User: The target is a DUF1330 domain-containing protein. Where does this 91-residue minibinder sit on it?

Target: MPSAYILANVEVTNAQQYEEYRRLSTVAMQKHGAEVCVRGGKVEVLEGDWSPKRVVLLRFPTTEQARAFYDSAEYQAARAARQGAAVMRMVLIEGV

Starting binder: DPDLELAEKADAILQKVAAKAEKASIEDNRKYAALAEDVMEEIRAKLHEIFIKPNKSEEDQQRNYLLHFIYERVSIALDVIEEALEKKLNQ

Modelled complex:
Amino acid sequence: MPSAYILANVEVTNAQQYEEYRRLSTVAMQKHGAEVCVRGGKVEVLEGDWSPKRVVLLRFPTTEQARAFYDSAEYQAARAARQGAAVMRMVLIEGV
Amino acid sequence: DPDLELAEKADAILQKVAAKAEKASIEDNRKYAALAEDVMEEIRAKLHEIFIKPNKSEEDQQRNYLLHFIYERVSIALDVIEEALEKKLNQ
């Protein structure tokens, strides 16, 4: 079964409000078996005009588990807390 | 406990950001940016130590979550400090 990744490009617009998202999303990550690969590491643009400032990269054992994380009550509570505190672009990527 | 010490340093930086970044002097903000950079570098080294282990205990996994959590807190605080510095220097 292929592993899966969730890649997020995050623009934090209210750092104080974003703290609750961070707390709730970490609970969701732990509960649903996410491996944190990158969480705000430095980004260097090597080529092109895509210039993300803040990236989160999570690995899951399967695409089903990654989707269950996103759809979970725990993560959806985190999404609600994030409302108005960040602009988020997020994808699920099938790995190996 | 070295991880607790890092968490305490991160909390101190965050308190300064929450209370002071727009009002702080350029000198103070540069001091806190440098501290944030130092804390992030130390955390990255500890995360690398966990990353290269062939077998990761439950304790290692919990440390990994904690260290990433702290890293992100400090990196967001650093972004706020740097935005405040840019604003003051461009006045």
């Amino acid at each position: 079964m292929p592993s899966a990744y969730i890649l997020a490009n995050v623009e934090v617009t209210n750092a104080q409000q974003y703290e609750e998202y961070r707390r709730l999303s970490t609970v969701a990550m732990q509960k649903h078996g996410a491996e944190v690969c990158v969480r705000g590491g430095k980004v260097e643009v090597l080529e092109g005009d895509w210039s993300p400032k803040r990236v989160v990269l999570l690995r899951f054992p399967t695409t089903e588990q990654a989707r269950a994380f996103y759809d979970s009550a725990e993560y959806q509570a985190a999404r609600a807390a994030r409302q108005g505190a960040a602009v988020m672009r997020m994808v699920l990527i099938e790995g190996v | 406990d070295p991880d607790l010490e890092l968490a305490e340093k991160a909390d101190a930086i965050l308190q300064k950001v929450a209370a002071k970044a727009e009002k702080a002097s350029i000198e103070d903000n540069r001091k806190y940016a440098a501290l944030a950079e130092d804390v992030m570098e130390e955390i990255r080294a500890k995360l690398h130590e966990i990353f290269i282990k062939p077998n990761k205990s439950e304790e290692d996994q919990q440390r990994n979550y904690l260290l990433h959590f702290i890293y992100e807190r400090v990196s967001i605080a650093l972004d706020v400090i740097e935005e405040a510095l840019e604003k003051k220097l461009n006045q």

Model: Its third helix lies across an arginine-rich site made of helix, strand and loop. All structures and binding effects here are computed predictions, not measurements.

User: Binder Leu14, in helix 1, has no steady contact, while Tyr71, in helix 3, rests on target Gly40 and Gly41. Assess whether changing leucine 14 to methionine and tyrosine 71 to histidine damages binding.

Model: It does; predicted binding suffers, and the start remains the reference. No reliable pose emerges. Histidine may cover the glycine loop less well, but neither change is isolated.

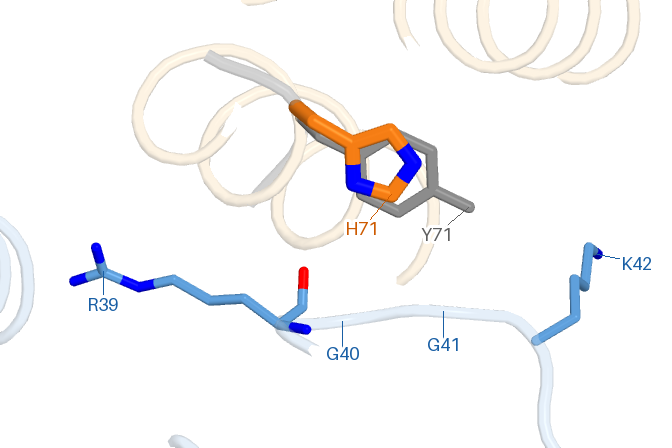
Tyrosine 71 to histidine near target Gly40 and Gly41, with the old side chain gray, the new orange and target residues blue. In every panel, a dashed line is a polar contact in that particular model; the discussion ignores those that don't recur across predictions.

User: Binder Glu72 forms salt bridges with target Arg22 and Arg39. Is binding enhanced by changing glutamate 72 to tyrosine?

Model: No, it is predicted to be greatly diminished, with no dependable placement. A bulky, neutral ring probably cannot replace the charge between two arginines.

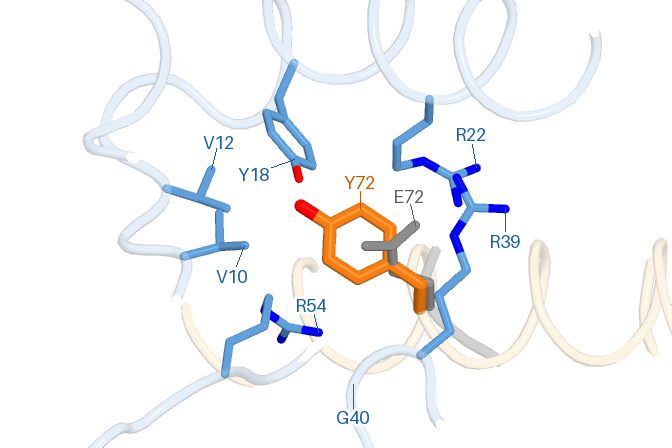
Glutamate 72 to tyrosine, overlaid on the reference pose near target Arg22 and Arg39.

User: Binder Arg73 pairs with target Glu19 beside Arg22, and Ile76 nestles against target Val12, Tyr18 and Arg54. Categorise arginine 73 to tyrosine plus isoleucine 76 to glutamine: affinity-enhancing, affinity-reducing or affinity-neutral.

Model: Strongly affinity-reducing in the prediction, and the pose is uncertain. Polar glutamine may suit isoleucine's largely hydrophobic patch poorly, though the tyrosine could also contribute.

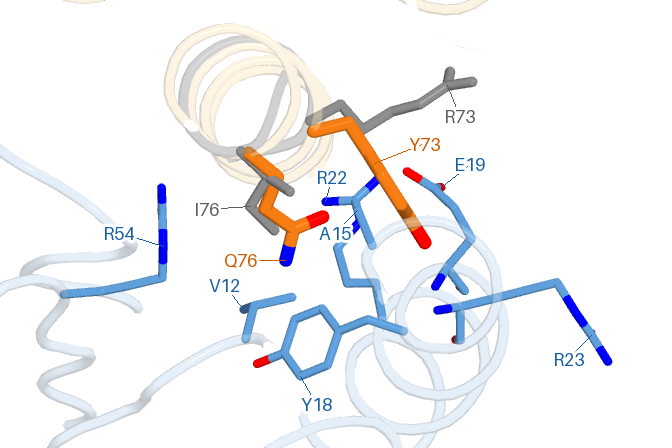
Arginine 73 to tyrosine and isoleucine 76 to glutamine, overlaid on the reference pose near target Tyr18, Glu19 and Arg22.

User: Binder Ser75 hydrogen-bonds to target Arg54. Will the target be bound less tightly after changing serine 75 to arginine?

Model: Yes, far less tightly, as modelled. No convincing pose forms, plausibly because a long, positive side chain crowds and repels Arg54.

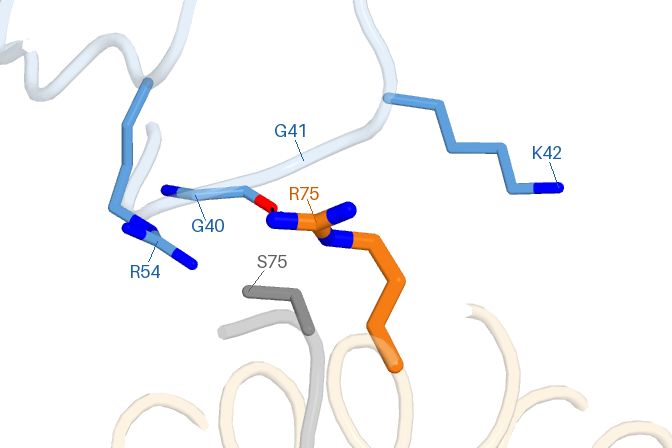
Serine 75 to arginine near target Gly40 and Arg54.

User: Binder Tyr65 touches target Met29, Gln30 and Val36 and hydrogen-bonds to the Met29 and Ala34 backbone; binder Phe69 contacts target Arg22. Assess whether tyrosine 65 to phenylalanine plus phenylalanine 69 to tyrosine damages binding.

Model: It doesn't; predicted binding improves, and this becomes the reference. Phe65 keeps the packing without the hydrogen bonds, while Tyr69 loses a backbone bond to target Arg22 but lies against Arg22, Arg23 and Thr26. That broader contact may help, though the credit belongs to the pair.

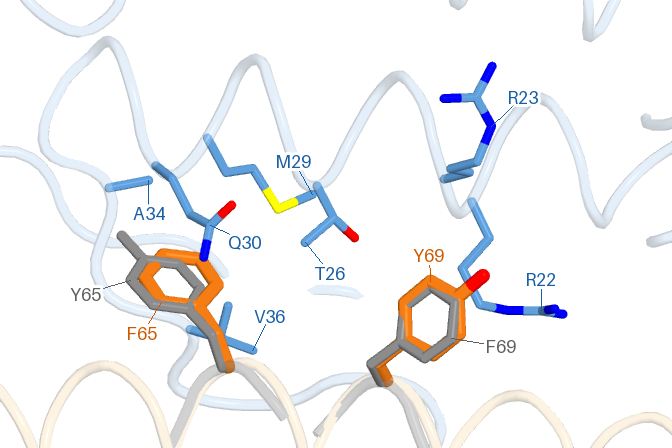
Tyrosine 65 to phenylalanine and phenylalanine 69 to tyrosine near target Arg22, Thr26 and Met29.

User: Binder Gln61 has no steady contact, and Arg73 still sits by target Glu19 and Arg22. Is binding enhanced by glutamine 61 to arginine plus arginine 73 to glycine?

Model: Yes, enhanced in the prediction, and both carry forward. Arg61 grazes target Ala34, and Gly73 grazes target Arg22. Binder Tyr69 regains the backbone bond to Arg22 but leaves Thr26. Relieving repulsion with Arg22 may outweigh the lost salt bridge, though neither change is tested alone.

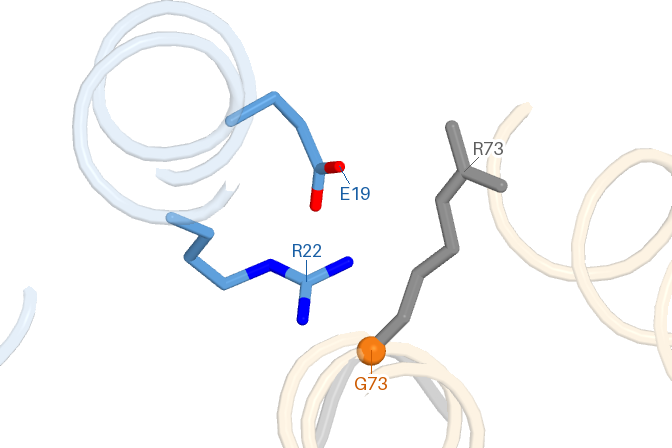
Arginine 73 to glycine near target Glu19 and Arg22.

User: Binder Phe65 rests against target Met29, Gln30 and Val36. How would you categorise phenylalanine 65 to asparagine?

Model: Affinity-enhancing, as computed, making this the reference. Asn65 hydrogen-bonds to target Gln30 and the backbone of Ala34 and Val36. Binder Arg61 now bonds to the target backbone at Met29 and Ala34, although binder Gln62 loses a bond to Gln30. The small amide probably satisfies exposed backbone while leaving room for Arg61.

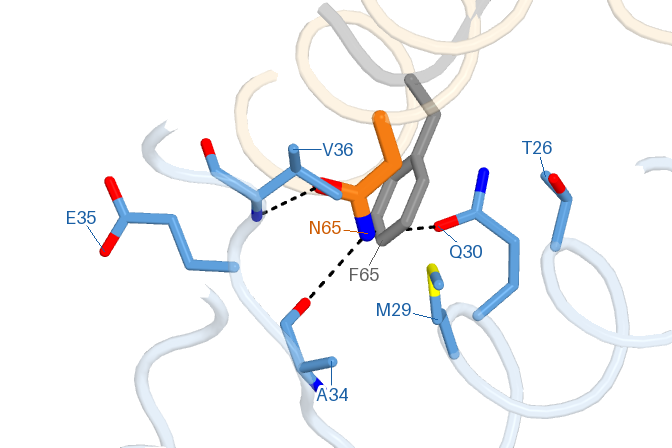
Phenylalanine 65 to asparagine near target Gln30, Ala34 and Val36.

User: Binder Glu72 bridges target Arg22 and Arg39, and Ser75 bonds to target Arg54. Will binding be looser after glutamate 72 to aspartate plus serine 75 to asparagine?

Model: Yes, it is predicted to be much looser. Asp72 pairs with all three arginines, while Asn75 switches to the backbone of target Gly40. Binder Arg61 and Tyr71 lose some packing, but the contacts don't readily explain so large a drop.

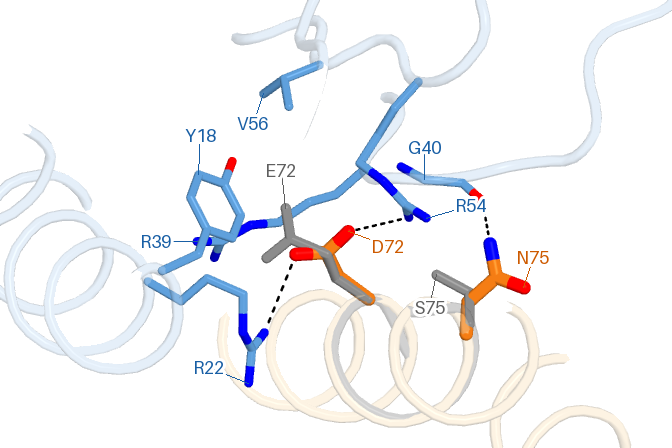
Glutamate 72 to aspartate and serine 75 to asparagine near target Arg22, Arg39 and Arg54.

User: Binder Asn65 bonds to target Gln30, Ala34 and Val36, and Ile76 meets target Tyr18 and Arg54. Assess whether asparagine 65 to glycine plus isoleucine 76 to lysine damages binding.

Model: It does; modelled binding suffers badly. Gly65 hardly reaches the target, Lys76 pairs with target Glu19, and binder His68 loses its bond to Val36. The new salt bridge apparently cannot repay the lost hydrogen bonds and packing.

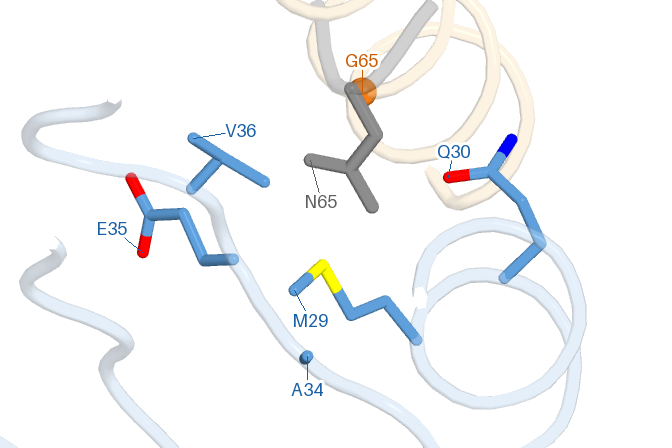
Asparagine 65 to glycine near target Gln30, Ala34 and Val36.

User: Binder Asn64 hydrogen-bonds to the backbone of target Val36. Is binding enhanced by changing asparagine 64 to aspartate?

Model: No, predicted binding is diminished. Asp64 only brushes Val36, and binder Arg61 loses its bonds to target Met29 and Gln30. The position probably needs a hydrogen-bond donor, which aspartate's side chain lacks.

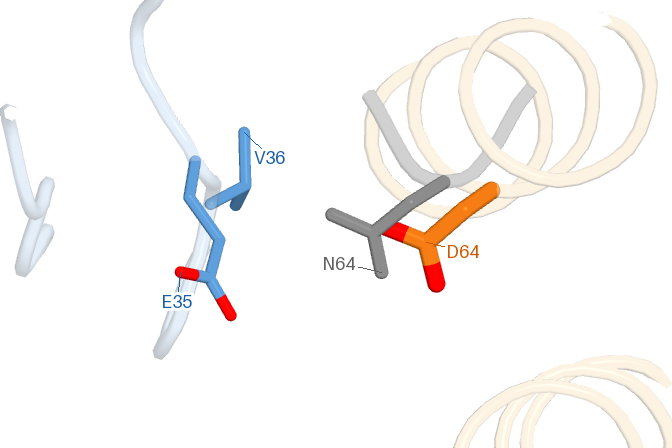
Asparagine 64 to aspartate near target Glu35 and Val36.

User: Categorise glutamate 72 to histidine, at the binder position bridging target Arg22 and Arg39.

Model: Sharply affinity-reducing, by prediction. His72 touches both arginines but forms neither salt bridge, and binder His68 and Tyr71 lose packing. Contact alone seems a poor substitute for charge.

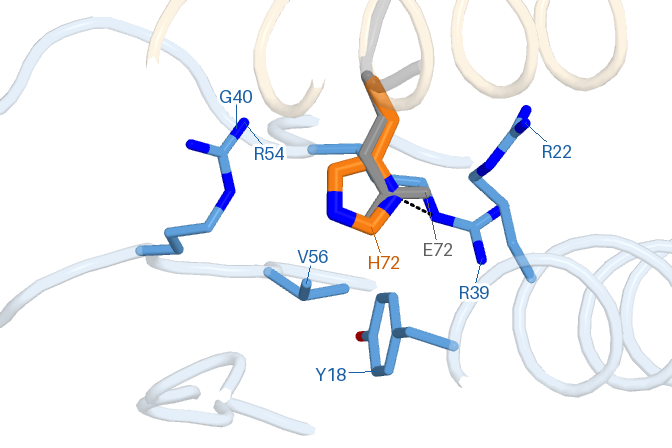
Glutamate 72 to histidine near target Arg22 and Arg39.

User: Binder Leu4, in helix 1, skims target Val27, while Arg61 bonds to the backbone of target Met29, Gln30 and Ala34. Will the target be held less tightly after leucine 4 to tyrosine plus arginine 61 to lysine?

Model: Yes, less tightly in the model. Neither new residue makes steady contact, and binder Gln62 and Asn65 lose contacts with Gln30. Lysine likely cannot reproduce arginine's spread of hydrogen bonds, though Tyr4 may contribute.

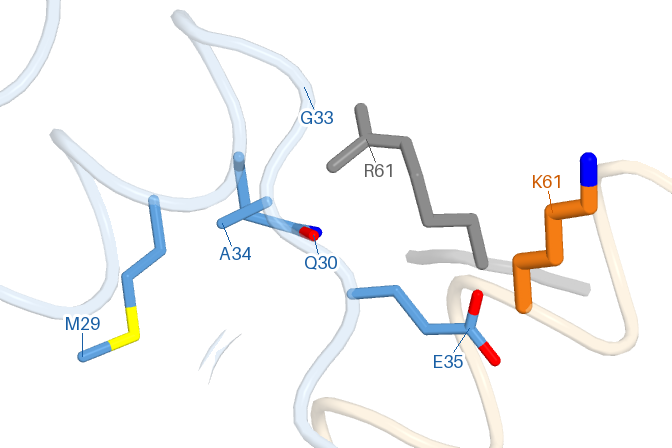
Arginine 61 to lysine near target Met29, Gln30 and Ala34.

User: Binder Asn65 bonds to target Gln30, Ala34 and Val36, and Tyr69 covers target Arg22, Arg23 and, in this reference, Thr26. Assess whether asparagine 65 to glycine plus tyrosine 69 to phenylalanine damages binding.

Model: It does; computed binding suffers. Gly65 has no stable partner, Phe69 misses Thr26, and binder Arg61 loses part of its hold. Removing the amide is the likelier cause, since the ring keeps most of its contacts.

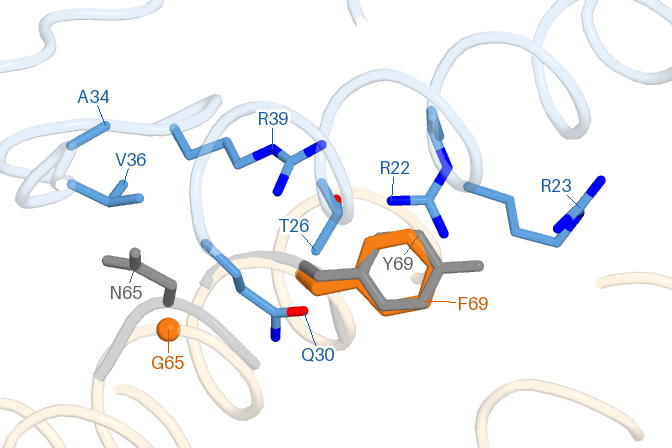
Tyrosine 69 to phenylalanine and asparagine 65 to glycine near target Arg22, Thr26 and Val36.

User: With binder Arg61 on the target backbone and Tyr69 along the target helix, is binding enhanced by arginine 61 to lysine plus tyrosine 69 to phenylalanine?

Model: No, it is expected to be diminished. Lys61 again finds no steady partner, while Phe69 keeps target Arg22 and Thr26 but not Arg23. Both lysine variants lose the same contacts with target Gln30, suggesting that positive charge alone is insufficient.

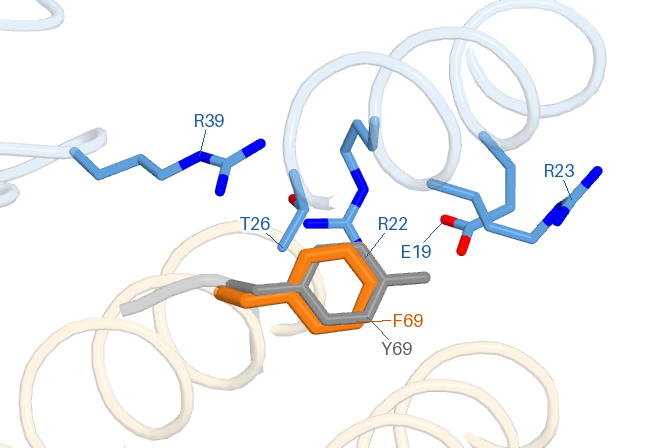
Tyrosine 69 to phenylalanine near target Arg22, Arg23 and Thr26.

User: Binder Leu66 lightly touches target Thr26 and Gln30, and Glu72 pairs with target Arg22 and Arg39. Categorise leucine 66 to glycine plus glutamate 72 to lysine.

Model: Heavily affinity-reducing, as predicted, with no trustworthy pose. Lysine probably repels the arginines, and glycine may also destabilise the binder's helix.

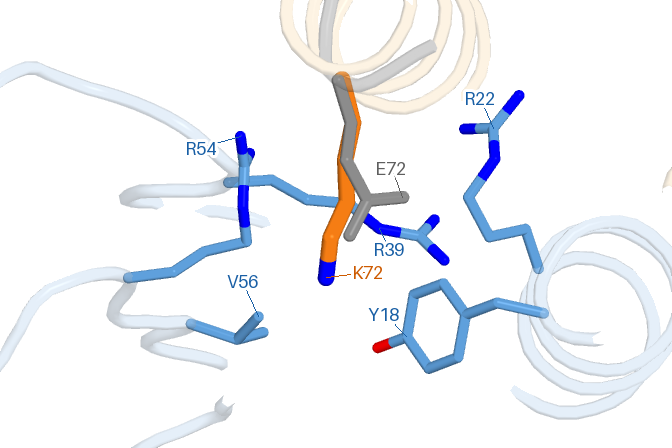
Glutamate 72 to lysine, overlaid on the reference pose near target Arg22 and Arg39.

User: Binder Asp79 forms a salt bridge with target Arg54. Will the target be bound less tightly after changing aspartate 79 to glycine?

Model: Yes, less tightly, as modelled. Gly79 makes no lasting contact, and binder Tyr71 slips off target Gly40. The salt bridge likely secures this end of the helix.

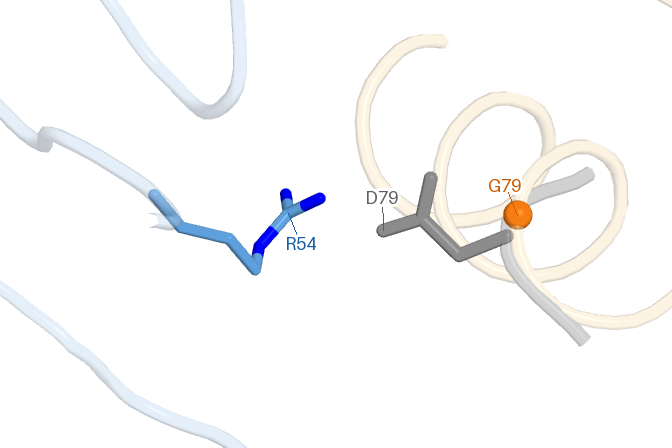
Aspartate 79 to glycine near target Arg54.

User: Binder Arg61 grips the target from Met29 to Glu35, and Tyr69 covers target Arg22, Arg23 and Thr26. Assess whether arginine 61 to histidine plus tyrosine 69 to phenylalanine damages binding.

Model: It does; predicted binding suffers. His61 merely grazes Glu35, and Phe69 loses Arg23. Histidine seems too short for arginine's backbone bonds, though the two effects aren't separated.

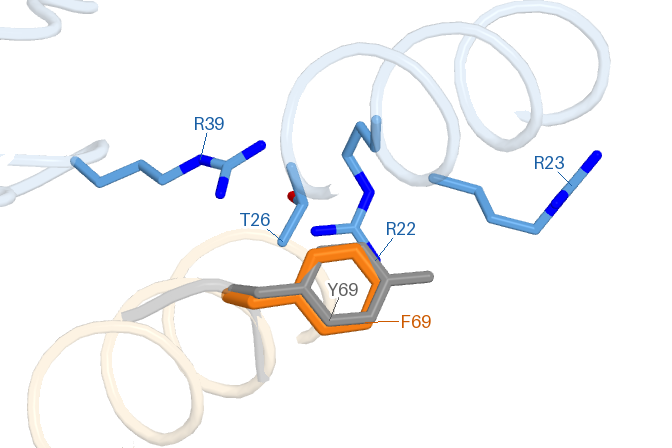
Tyrosine 69 to phenylalanine beside target Arg22, Arg23, Thr26 and Arg39.

User: Binder Arg61 bonds to the target backbone, and Glu72 bridges target Arg22 and Arg39. Is binding enhanced by arginine 61 to valine plus glutamate 72 to leucine?

Model: No, diminished in the prediction. Val61 touches target Glu35 and Leu72 lies against both arginines, but the lost hydrogen bonds and salt bridges probably matter more. The contacts don't explain why this costs less than the other variants at position 72.

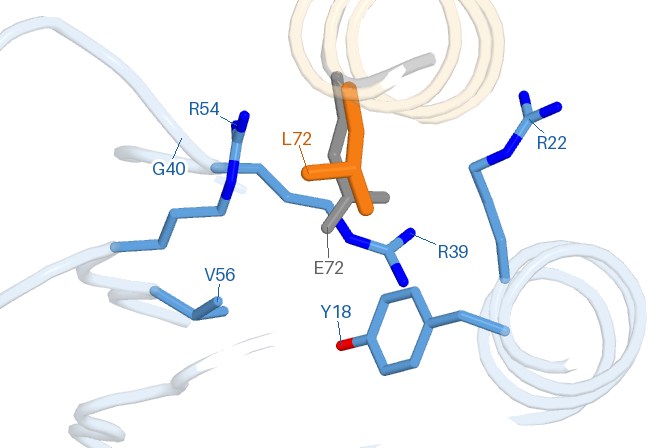
Glutamate 72 to leucine near target Arg22 and Arg39.

User: Which design ranks best overall?

Model: The variant carrying Arg61, Asn65, Tyr69 and Gly73. Its predicted binding is far better than the start's, and its interface is confidently modelled.

Final binder: DPDLELAEKADAILQKVAAKAEKASIEDNRKYAALAEDVMEEIRAKLHEIFIKPNKSEEDRQRNNLLHYIYEGVSIALDVIEEALEKKLNQ

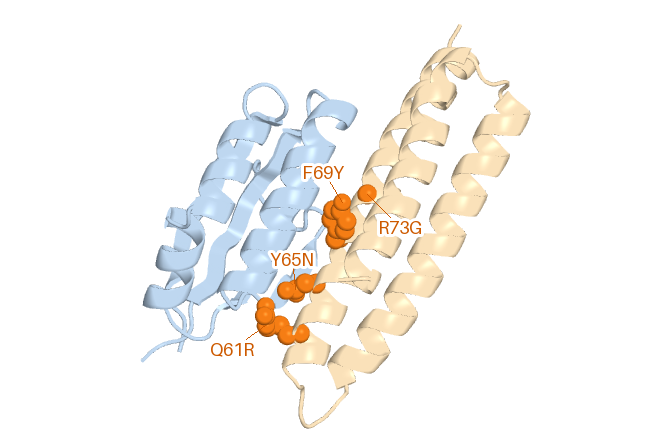
The final complex, with the target pale blue, the binder pale orange and side chains that differ from the start as orange spheres.

User: What does this target want from a binder?

Model: The predictions favor a helix with hydrogen-bond donors at one end: Arg61, Asn64, Asn65 and His68, facing the target backbone from Met29 to Val36. Further along, they favor Glu72 between target Arg22 and Arg39, with small, polar Ser75 and acidic Asp79 beside target Arg54. Packing comes from aromatic Tyr69 on the target helix, Tyr71 on its glycine loop and hydrophobic Ile76 against target Tyr18, although these three, like Gly73, are tested only in pairs.

The predictions disfavor replacing Glu72, shortening Arg61, removing the amides at 64 and 65, and placing positive charges near the target's arginines.